Editing a nanobody against a Flavobacterium RelE/ParE family toxin

The target is a type II toxin-antitoxin system RelE/ParE family toxin from Flavobacterium.

Target sequence: MEVIWTEKAEKTYSKNYEYLVENWSLTIAEKFDEEVLKTIDIISKNPHLGLYNRDFDFSSILVVKQITLFYTVVGGKILLLLFHDNRQKEVKDLF

Starting nanobody, numbered sequentially along the chain: QVQLQESGGGLVQAGGSLRLSCAASGSISSINLMGWYRQAPGKEREFVAAIGRRGGAAYADSVKGRFTISRDNAKNTVYLQMNSLKPEDTAVYYCAVKQMLKTRFNYWGQGTQVTVSS

Backbone model:
Amino acid sequence: MEVIWTEKAEKTYSKNYEYLVENWSLTIAEKFDEEVLKTIDIISKNPHLGLYNRDFDFSSILVVKQITLFYTVVGGKILLLLFHDNRQKEVKDLF
Amino acid sequence: QVQLQESGGGLVQAGGSLRLSCAASGSISSINLMGWYRQAPGKEREFVAAIGRRGGAAYADSVKGRFTISRDNAKNTVYLQMNSLKPEDTAVYYCAVKQMLKTRFNYWGQGTQVTVSS
């Protein structure tokens, strides 16, 4: 299934990625990228694996312990909505 | 495709300063990090500094407190302000770009020589 990035998804991904670069390490930031790629691959093959919220018509899936990806399925495509920081706390809880 | 054009290298006395610039063009909307690596003769290329679109920056321990990386998003240009230069900083400095969701820096400049004399 085709995956489309919204502007908000790109901005929130970048915010989380750069937080890891600045406050942790390039190695940890690259591990986050690996988990993002794996998560996108999983939902592209199985879009219904995420936790569906019918009140708001979106699905969510953990990328890492601290970061949840929100997405929706529209017109046979996956629309990435945002990468949410679950705790807004120190990164050491991510792994 | 991303093209990188470096400038600002040269010869400087120990304790002096230099400012490197690197302008990116092409497929710039996907750029995650812009940064600098360096390579001295007979040594492996080593990380110097990198900065993201939102200003998140990382530095090698050997340059912390002496070098400052900055980025002008309107010009798609990264700068490396190098202060308190030492002969050990002598190297070819390479601009590098990492695109979103690449596991490593995937575009490289041709390099600019920095020579620090004692």
């Amino acid at each position: 299934m085709e995956v489309i990035w919204t502007e908000k998804a790109e901005k929130t991904y970048s915010k989380n990625y750069e937080y890891l670069v600045e406050n942790w390490s390039l190695t940890i930031a690259e591990k986050f990228d690996e988990e993002v790629l794996k998560t996108i691959d999983i939902i592209s093959k199985n879009p219904h694996l995420g936790l569906y919220n019918r009140d708001f018509d979106f699905s969510s899936i953990l990328v890492v312990k601290q970061i949840t990806l929100f997405y929706t399925v529209v017109g046979g495509k996956i629309l990435l909505l945002l990468f949410h920081d679950n705790r807004q706390k120190e990164v050491k809880d991510l792994f | 495709q991303v093209q990188l054009q470096e400038s600002g290298g040269g010869l400087v006395q120990a304790g002096g300063s230099l400012r490197l610039s690197c302008a990116a063009s092409g497929s710039i909307s996907s750029i995650n990090l812009m940064g600098w690596y360096r390579q001295a003769p007979g040594k492996e290329r080593e990380f110097v500094a990198a900065i993201g679109r939102r200003g998140g920056a990382a530095y090698a321990d050997s340059v912390k407190g002496r070098f400052t990386i900055s980025r002008d998003n309107a010009k798609n240009t990264v700068y490396l302000q190098m202060n308190s230069l030492k002969p050990e900083d002598t190297a070819v400095y390479y601009c590098a770009v990492k695109q979103m969701l690449k596991t490593r820096f995937n575009y490289w400049g041709q390099g600019t020589q920095v020579t620090v004399s004692s």

Every structure and outcome here is a computed prediction, and none comes from an experiment.

1. We begin with M100I, in CDR3, and its predicted effect is that binding gets neither stronger nor weaker. The binder's Met100 lies against the target's Trp5 and Tyr13. The shorter isoleucine keeps Tyr13 but lets go of Trp5, while the binder's Thr103 settles against target Glu34. Reaching Trp5 from this position seems dispensable. The starting design remains our reference, the best so far, on which the next candidate is built.

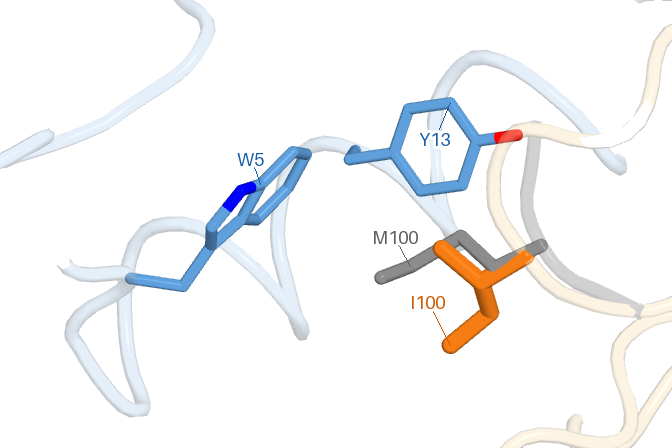
M100I beside target Trp5 and Tyr13, with the old side chain in gray, the new one in orange and target residues in blue. Dashes in these pictures mark polar contacts in a single prediction; the text follows the consensus of the predictions, so the two can differ.

2. Next come G55P, G56K and A57V in CDR2, with L101M in CDR3, and predicted binding deteriorates sharply. In the reference, both glycines make backbone hydrogen bonds to target Glu18, Ala57 grazes target Val21 and Glu22, and Leu101 nestles among the target's Trp5, Tyr13, Val36 and Leu37. The candidate has no reliable bound structure. Replacing flexible glycines could distort the loop, but we cannot single out any edit, and we keep none.

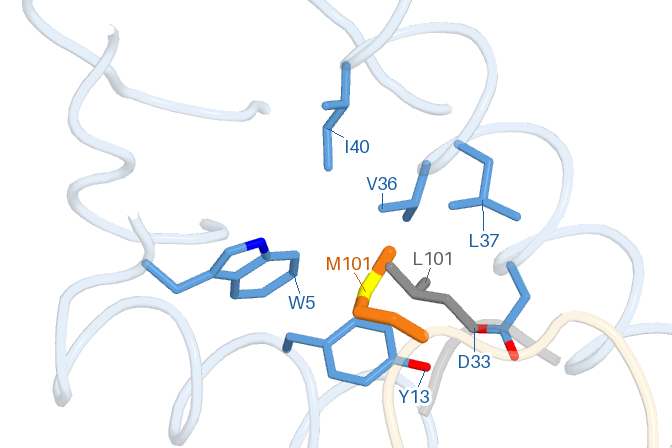
L101M among target Trp5, Tyr13, Val36 and Leu37.

3. Now take I28T in CDR1 with T103V in CDR3: a predicted improvement on the reference. Binder position 28 has no lasting contact with either side chain. At 103, threonine only brushes target Glu30 and Glu34, whereas valine rests against both and against Asp33. Swapping a hydroxyl for a methyl may suit the carbon stems of these acidic helix residues. The binder's Arg104 also gains a salt bridge to Glu34, though Leu101 slips away from target Tyr13 and Val36. The contacts point toward valine, but the edits are not tested apart. Both enter the reference.

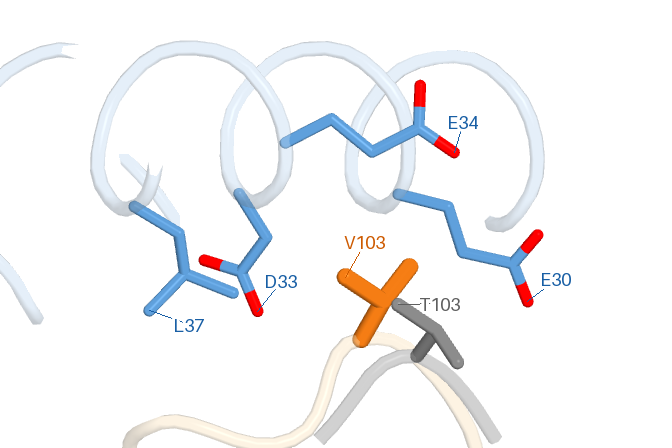
T103V beside target Glu30, Asp33, Glu34 and Leu37.

4. N32Q, in CDR1, is expected to make the binder grip the target more tightly than the reference does. Asn32 hydrogen-bonds to target Tyr13 and leans on Tyr17. Glutamine preserves both interactions and also packs against Tyr13, presumably because its extra methylene adds surface without giving up the amide. Elsewhere, the binder's Leu101 regains Tyr13, and its Phe105 meets target Leu26. We carry Gln32 forward.

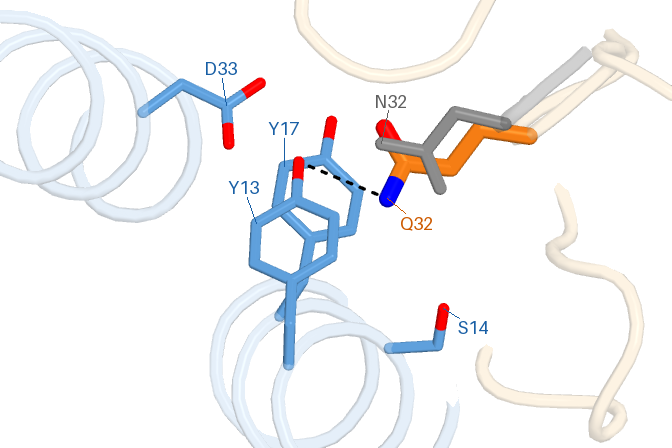
N32Q with target Tyr13, Ser14, Tyr17 and Asp33.

5. Relative to the reference, the candidate with Q32L and V103L is predicted to bind worse. In CDR1, Leu32 touches target Tyr13, Ser14 and Tyr17, but it cannot form glutamine's hydrogen bond to Tyr13. In CDR3, Leu103 trades target Glu30 for Leu37, and the neighboring Arg104 loses its salt bridge to target Glu34. The added hydrophobic surface may not pay for the lost polar interactions, although we cannot divide the cost between the edits. The reference stands.

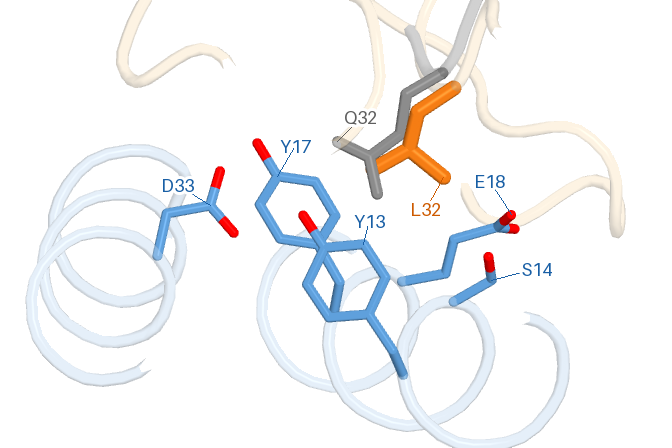
Q32L with target Tyr13, Ser14 and Tyr17.

6. Introducing L101V into CDR3 greatly decreases the predicted affinity. Valine still touches the target's Trp5, Tyr13 and Leu37, and even adds a backbone hydrogen bond to Tyr13. Around it, the binder rearranges: Gln32 leaves Tyr13 to hydrogen-bond with target Ser14, and Lys98 bonds to Tyr13 instead. These contacts alone do not explain so large a drop. Perhaps a shorter side chain, branched close to the backbone, fills this hydrophobic pocket less well. We keep leucine.

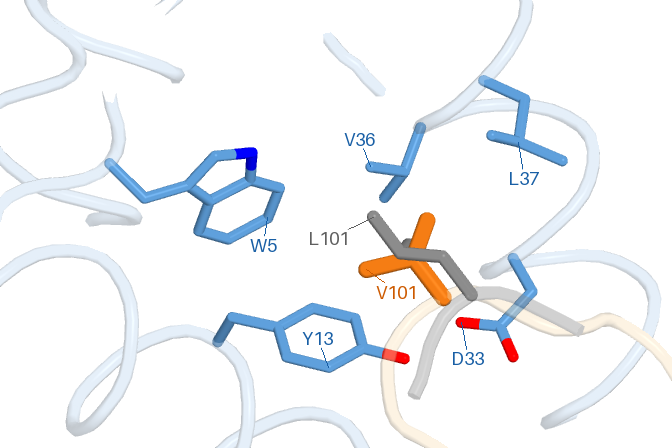
L101V among target Trp5, Tyr13, Val36 and Leu37.

7. With R53E in CDR2 and R104K in CDR3, the expected effect is that binding gets stronger. Binder position 53 keeps its backbone hydrogen bond to target Glu18 despite the reversed charge. Lys104 retains arginine's packing and salt bridge with target Glu30 but gives up the bridge to Glu34, while the binder's Leu101 recovers target Val36. The contacts offer no clear explanation for the gain, and neither edit can claim it alone. This candidate becomes the reference.

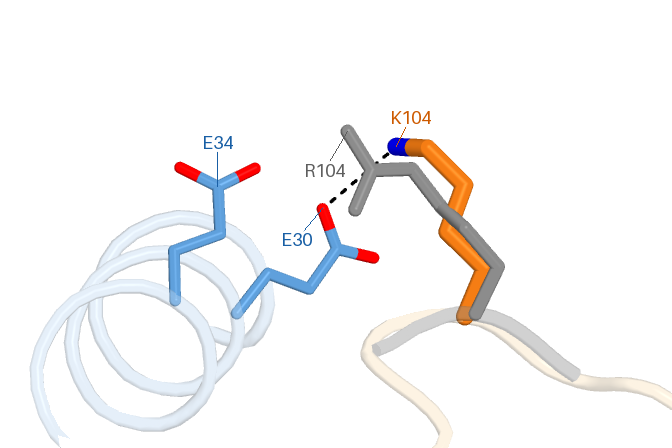
R104K beside target Glu30 and Glu34.

8. For L33W in CDR1 and F105Y in CDR3, modelled binding falls far below the reference. The binder's Leu33 sits against target Tyr17 and Val21, and its Phe105 against target Leu26. With the edits, no dependable docking emerges, so we have no new contacts to inspect. Tryptophan may be too bulky, or tyrosine's hydroxyl may be unwelcome beside a nonpolar patch. We drop both.

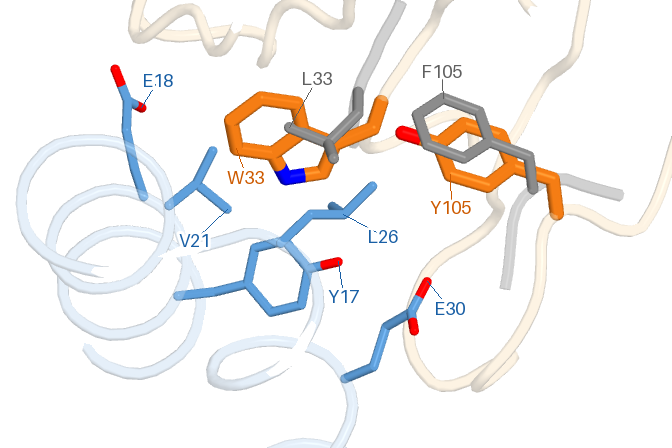
L33W and F105Y with target Tyr17, Val21, Leu26 and Glu30.

9. Here are G55L in CDR2 and L101I in CDR3: a large predicted regression. Leu55, like the glycine it replaces, hardly meets target Glu18, but the binder's Gly56 now loses its backbone hydrogen bond to that residue. Ile101 holds on to target Trp5, Tyr13 and Leu37, and to the backbone hydrogen bond with Tyr13, yet misses Val36. The binder's Lys98 also bonds to Tyr13. Isoleucine branches early, as valine does, so pocket shape could matter here, but so could the disturbed CDR2 loop. The reference is unchanged.

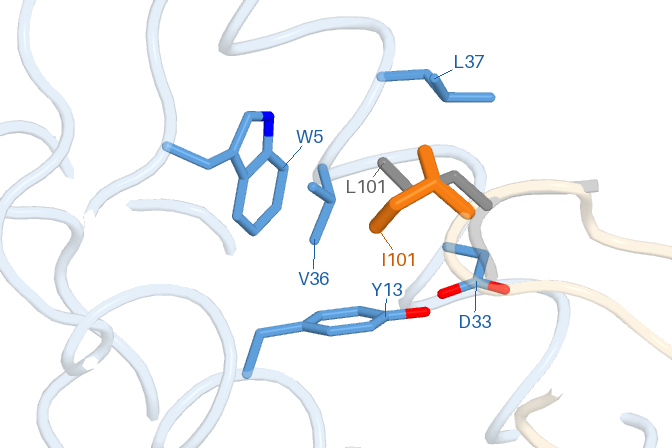
L101I among target Trp5, Tyr13, Val36 and Leu37.

10. S30N, in CDR1, is expected to leave the binder about as potent as the reference. Neither serine nor asparagine makes a persistent contact with the target, so exchanging one small polar side chain for another plausibly changes little. Ser30 stays for this round.

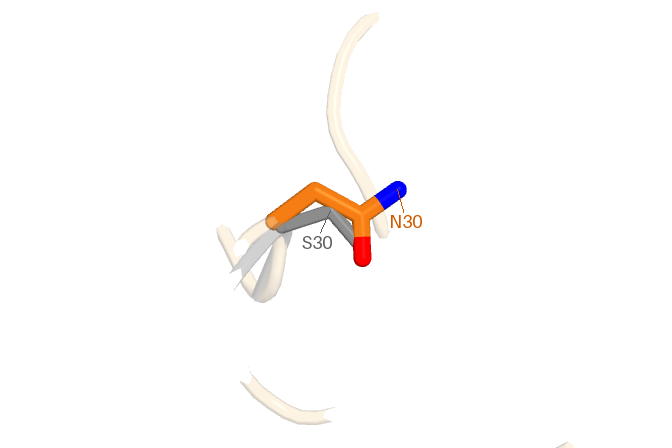
S30N, with no target residue near enough to be drawn.

11. Relative to the reference, the candidate with G56F in CDR2 is predicted to bind less well. Phenylalanine gains packing against target Glu22 but loses glycine's backbone hydrogen bond to Glu18. The binder's Arg54 also gives up its backbone bond and packing with Glu18, forming a salt bridge to it instead. My reading is that glycine lets this loop present its backbone to the glutamate, and the replacement contacts do not compensate. We retain Gly56.

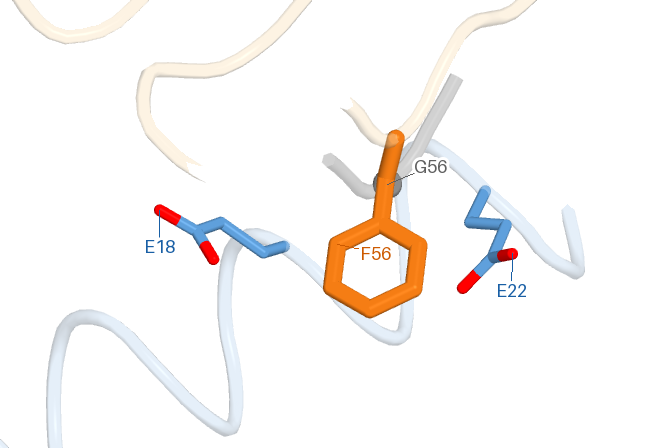
G56F beside target Glu18 and Glu22.

12. Introducing S30N in CDR1, A58G in CDR2, and Q99E and M100P in CDR3 increases the predicted affinity. Binder positions 30 and 99 have no stable contact before or after. Gly58 eases away from target Val21, and Pro100 only skims target Tyr13, where methionine packed against it. So the contacts do not account for the gain. Proline might stiffen CDR3 in a useful shape just before Leu101, but that is conjecture. S30N makes little difference alone, and we cannot separate the rest here. All four edits join the reference.

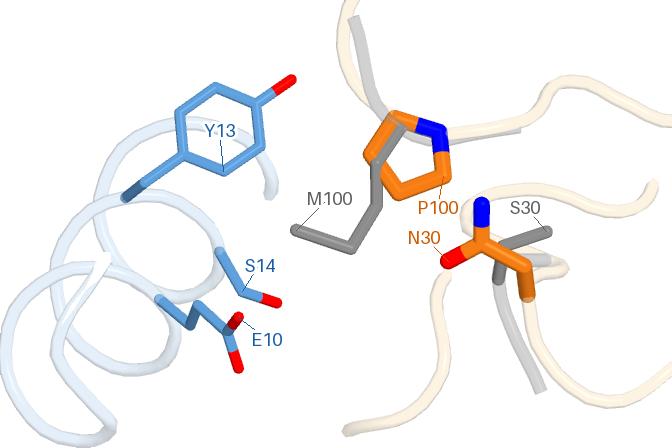
M100P and S30N with target Glu10, Tyr13 and Ser14.

13. The predicted effect of G58M in CDR2 and K98Y in CDR3 is that binding gets much weaker. In the reference, Gly58 is only just in touch with target Val21, while Lys98 lies along target Tyr17 and forms a salt bridge with Asp33. The candidate's placement on the target is uncertain. Tyrosine cannot supply the positive charge, and methionine might crowd Val21, so either edit could be responsible. Neither is kept.

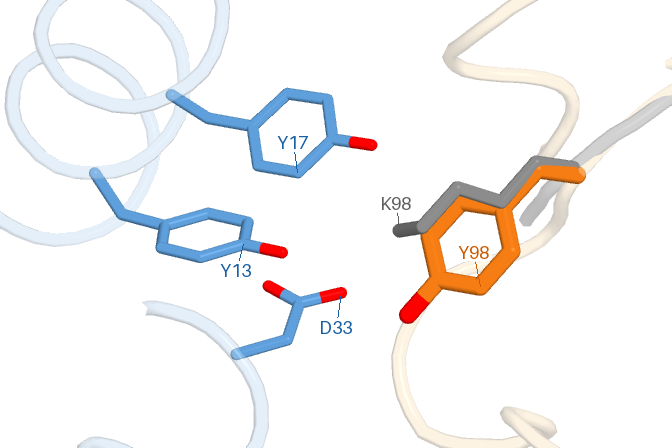
K98Y, overlaid on the earlier design's pose, with target Tyr13, Tyr17 and Asp33.

14. With L33I in CDR1 and P100L in CDR3, computed binding deteriorates steeply. Leu33 had been resting on target Tyr17 and Val21, and Pro100 at the edge of target Tyr13, but the candidate yields no trustworthy complex. Isoleucine may fit that helix surface poorly despite matching leucine in size, or losing proline may loosen CDR3. Since methionine and isoleucine both serve at 100 in earlier designs, I suspect position 33, without proof. We stay with the reference.

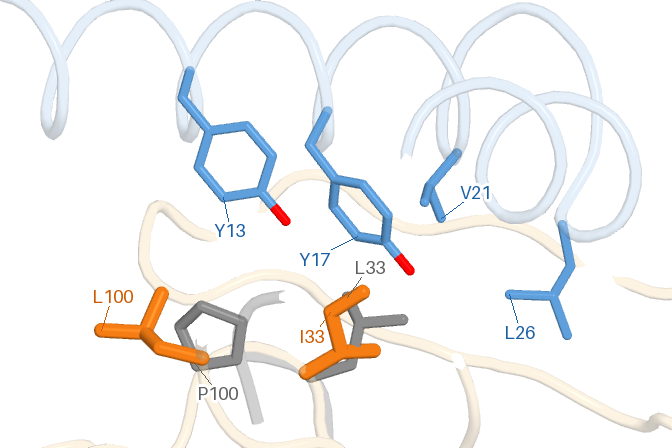
L33I and P100L, overlaid on the earlier design's pose, with target Tyr13, Tyr17, Val21 and Leu26.

15. Now G58A, which returns a CDR2 position to its starting residue: essentially no predicted change. Alanine's methyl group restores packing against target Val21, but that contact appears to be worth little. This also suggests that A58G is not the source of the gain in candidate 12. The reference keeps glycine.

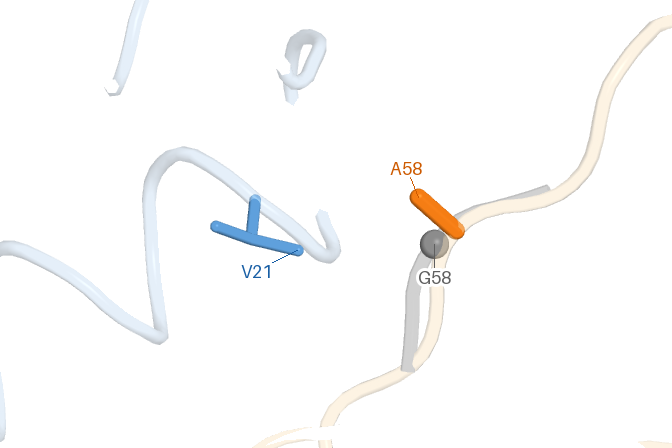
G58A beside target Val21.

16. L101G, in CDR3, is expected to make the binder far less potent. Leucine engages the target's Trp5, Tyr13, Val36 and Leu37, with a backbone hydrogen bond to Tyr13; glycine keeps only a faint touch on Leu37. The losses spread: binder Leu33 leaves target Val21, Val103 loses its backbone bond to target Asp33, and Lys104 stops packing against target Glu30, although Arg54 picks up target Ser14. Together with the valine result, this suggests that leucine anchors the interface by filling the pocket. Leu101 stays.

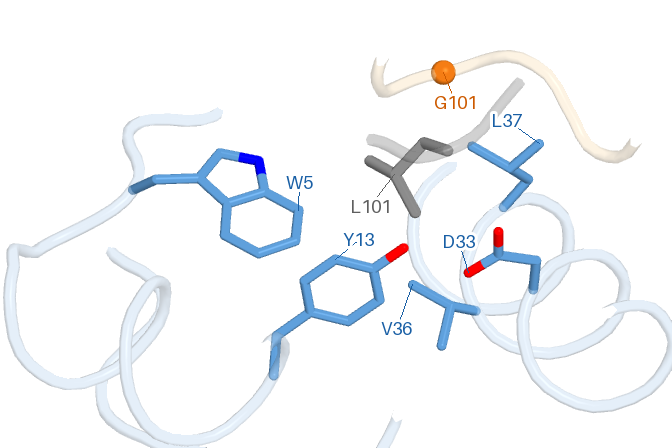
L101G among target Trp5, Tyr13, Val36 and Leu37.

17. Relative to the reference, the candidate with A57L in CDR2 and K98E in CDR3 is expected to bind much worse. Ala57 sits lightly by target Val21 and Glu22, and Lys98 pairs with target Asp33 while leaning on Tyr17. No convincing bound arrangement appears for the candidate. Glutamate would put a negative charge opposite Asp33, a plausible source of repulsion, though the larger Leu57 may contribute too. We discard both edits.

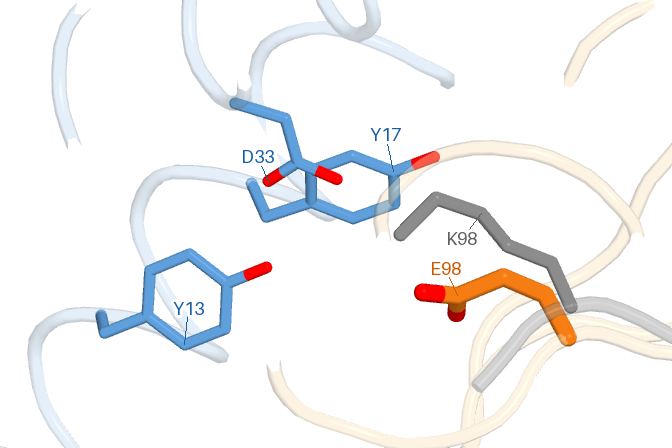
K98E, overlaid on the earlier design's pose, with target Tyr13, Tyr17 and Asp33.

18. Introducing V103L and K104R into CDR3 markedly lowers the modelled affinity. Leu103 again exchanges target Glu30 for Leu37, and it loses valine's backbone hydrogen bond to Asp33. Arg104 finds no lasting partner, whereas lysine had packing and a salt bridge with Glu30. The binder's Gln32 also stops packing against target Tyr13. Arginine does bridge to Glu30 in an earlier reference with Val103, so the larger leucine may be displacing its neighbor, though V103L is never tested alone. The reference holds.

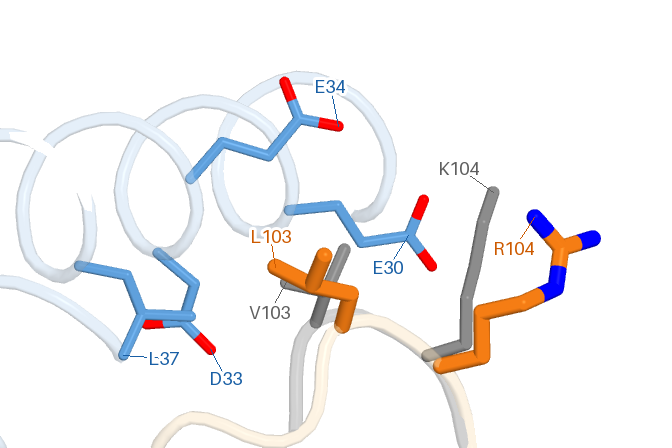
V103L and K104R with target Glu30, Asp33, Glu34 and Leu37.

The best design overall is candidate 12, which carries I28T, S30N, N32Q, R53E, A58G, Q99E, M100P, T103V and R104K. It is predicted to bind far better than the starting nanobody, and its interface is modelled with confidence.

Final sequence: QVQLQESGGGLVQAGGSLRLSCAASGSTSNIQLMGWYRQAPGKEREFVAAIGERGGAGYADSVKGRFTISRDNAKNTVYLQMNSLKPEDTAVYYCAVKEPLKVKFNYWGQGTQVTVSS

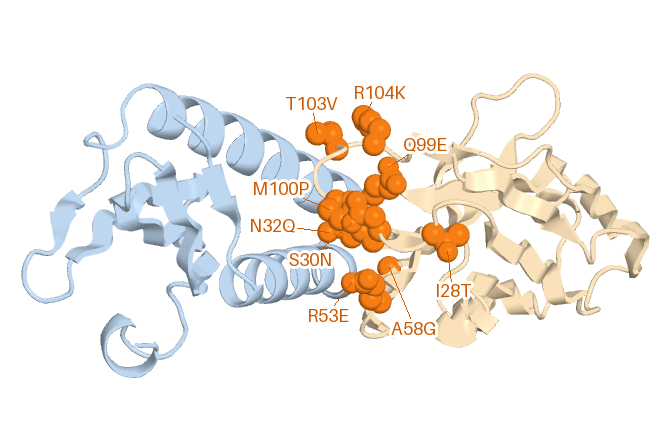
The whole final complex, with the target in pale blue, the binder in pale orange and side chains that differ from the start as orange spheres.

So what does this target want? The predictions favor, most clearly, leucine at binder position 101, filling the pocket between the target's strand residue Trp5 and its helical Tyr13, Val36 and Leu37. They also favor glutamine at 32, which both packs against and hydrogen-bonds to target Tyr13, and glycine at 56, which joins the binder's Arg54 in backbone bonds to target Glu18.

Along the target's acidic stretch, the favored design places Lys98 opposite Asp33 and Lys104 opposite Glu30, with a compact Val103 against Glu30, Asp33 and Glu34. Its nonpolar Leu33 covers target Tyr17 and Val21, while Phe105 and the framework's Phe47 meet target Leu26. Support for these choices is less direct, since their edits come in combinations and Phe47 is never varied. Binder positions 30, 58 and 100 tolerate the modest swaps tried singly.

The predictions argue against shrinking Leu101 or putting bulk at 56 and, more tentatively, against enlarging 55 or 103, reshaping Leu33, or removing the positive charge at 98. They favor side chains that fit closely while preserving the surrounding hydrogen bonds and salt bridges.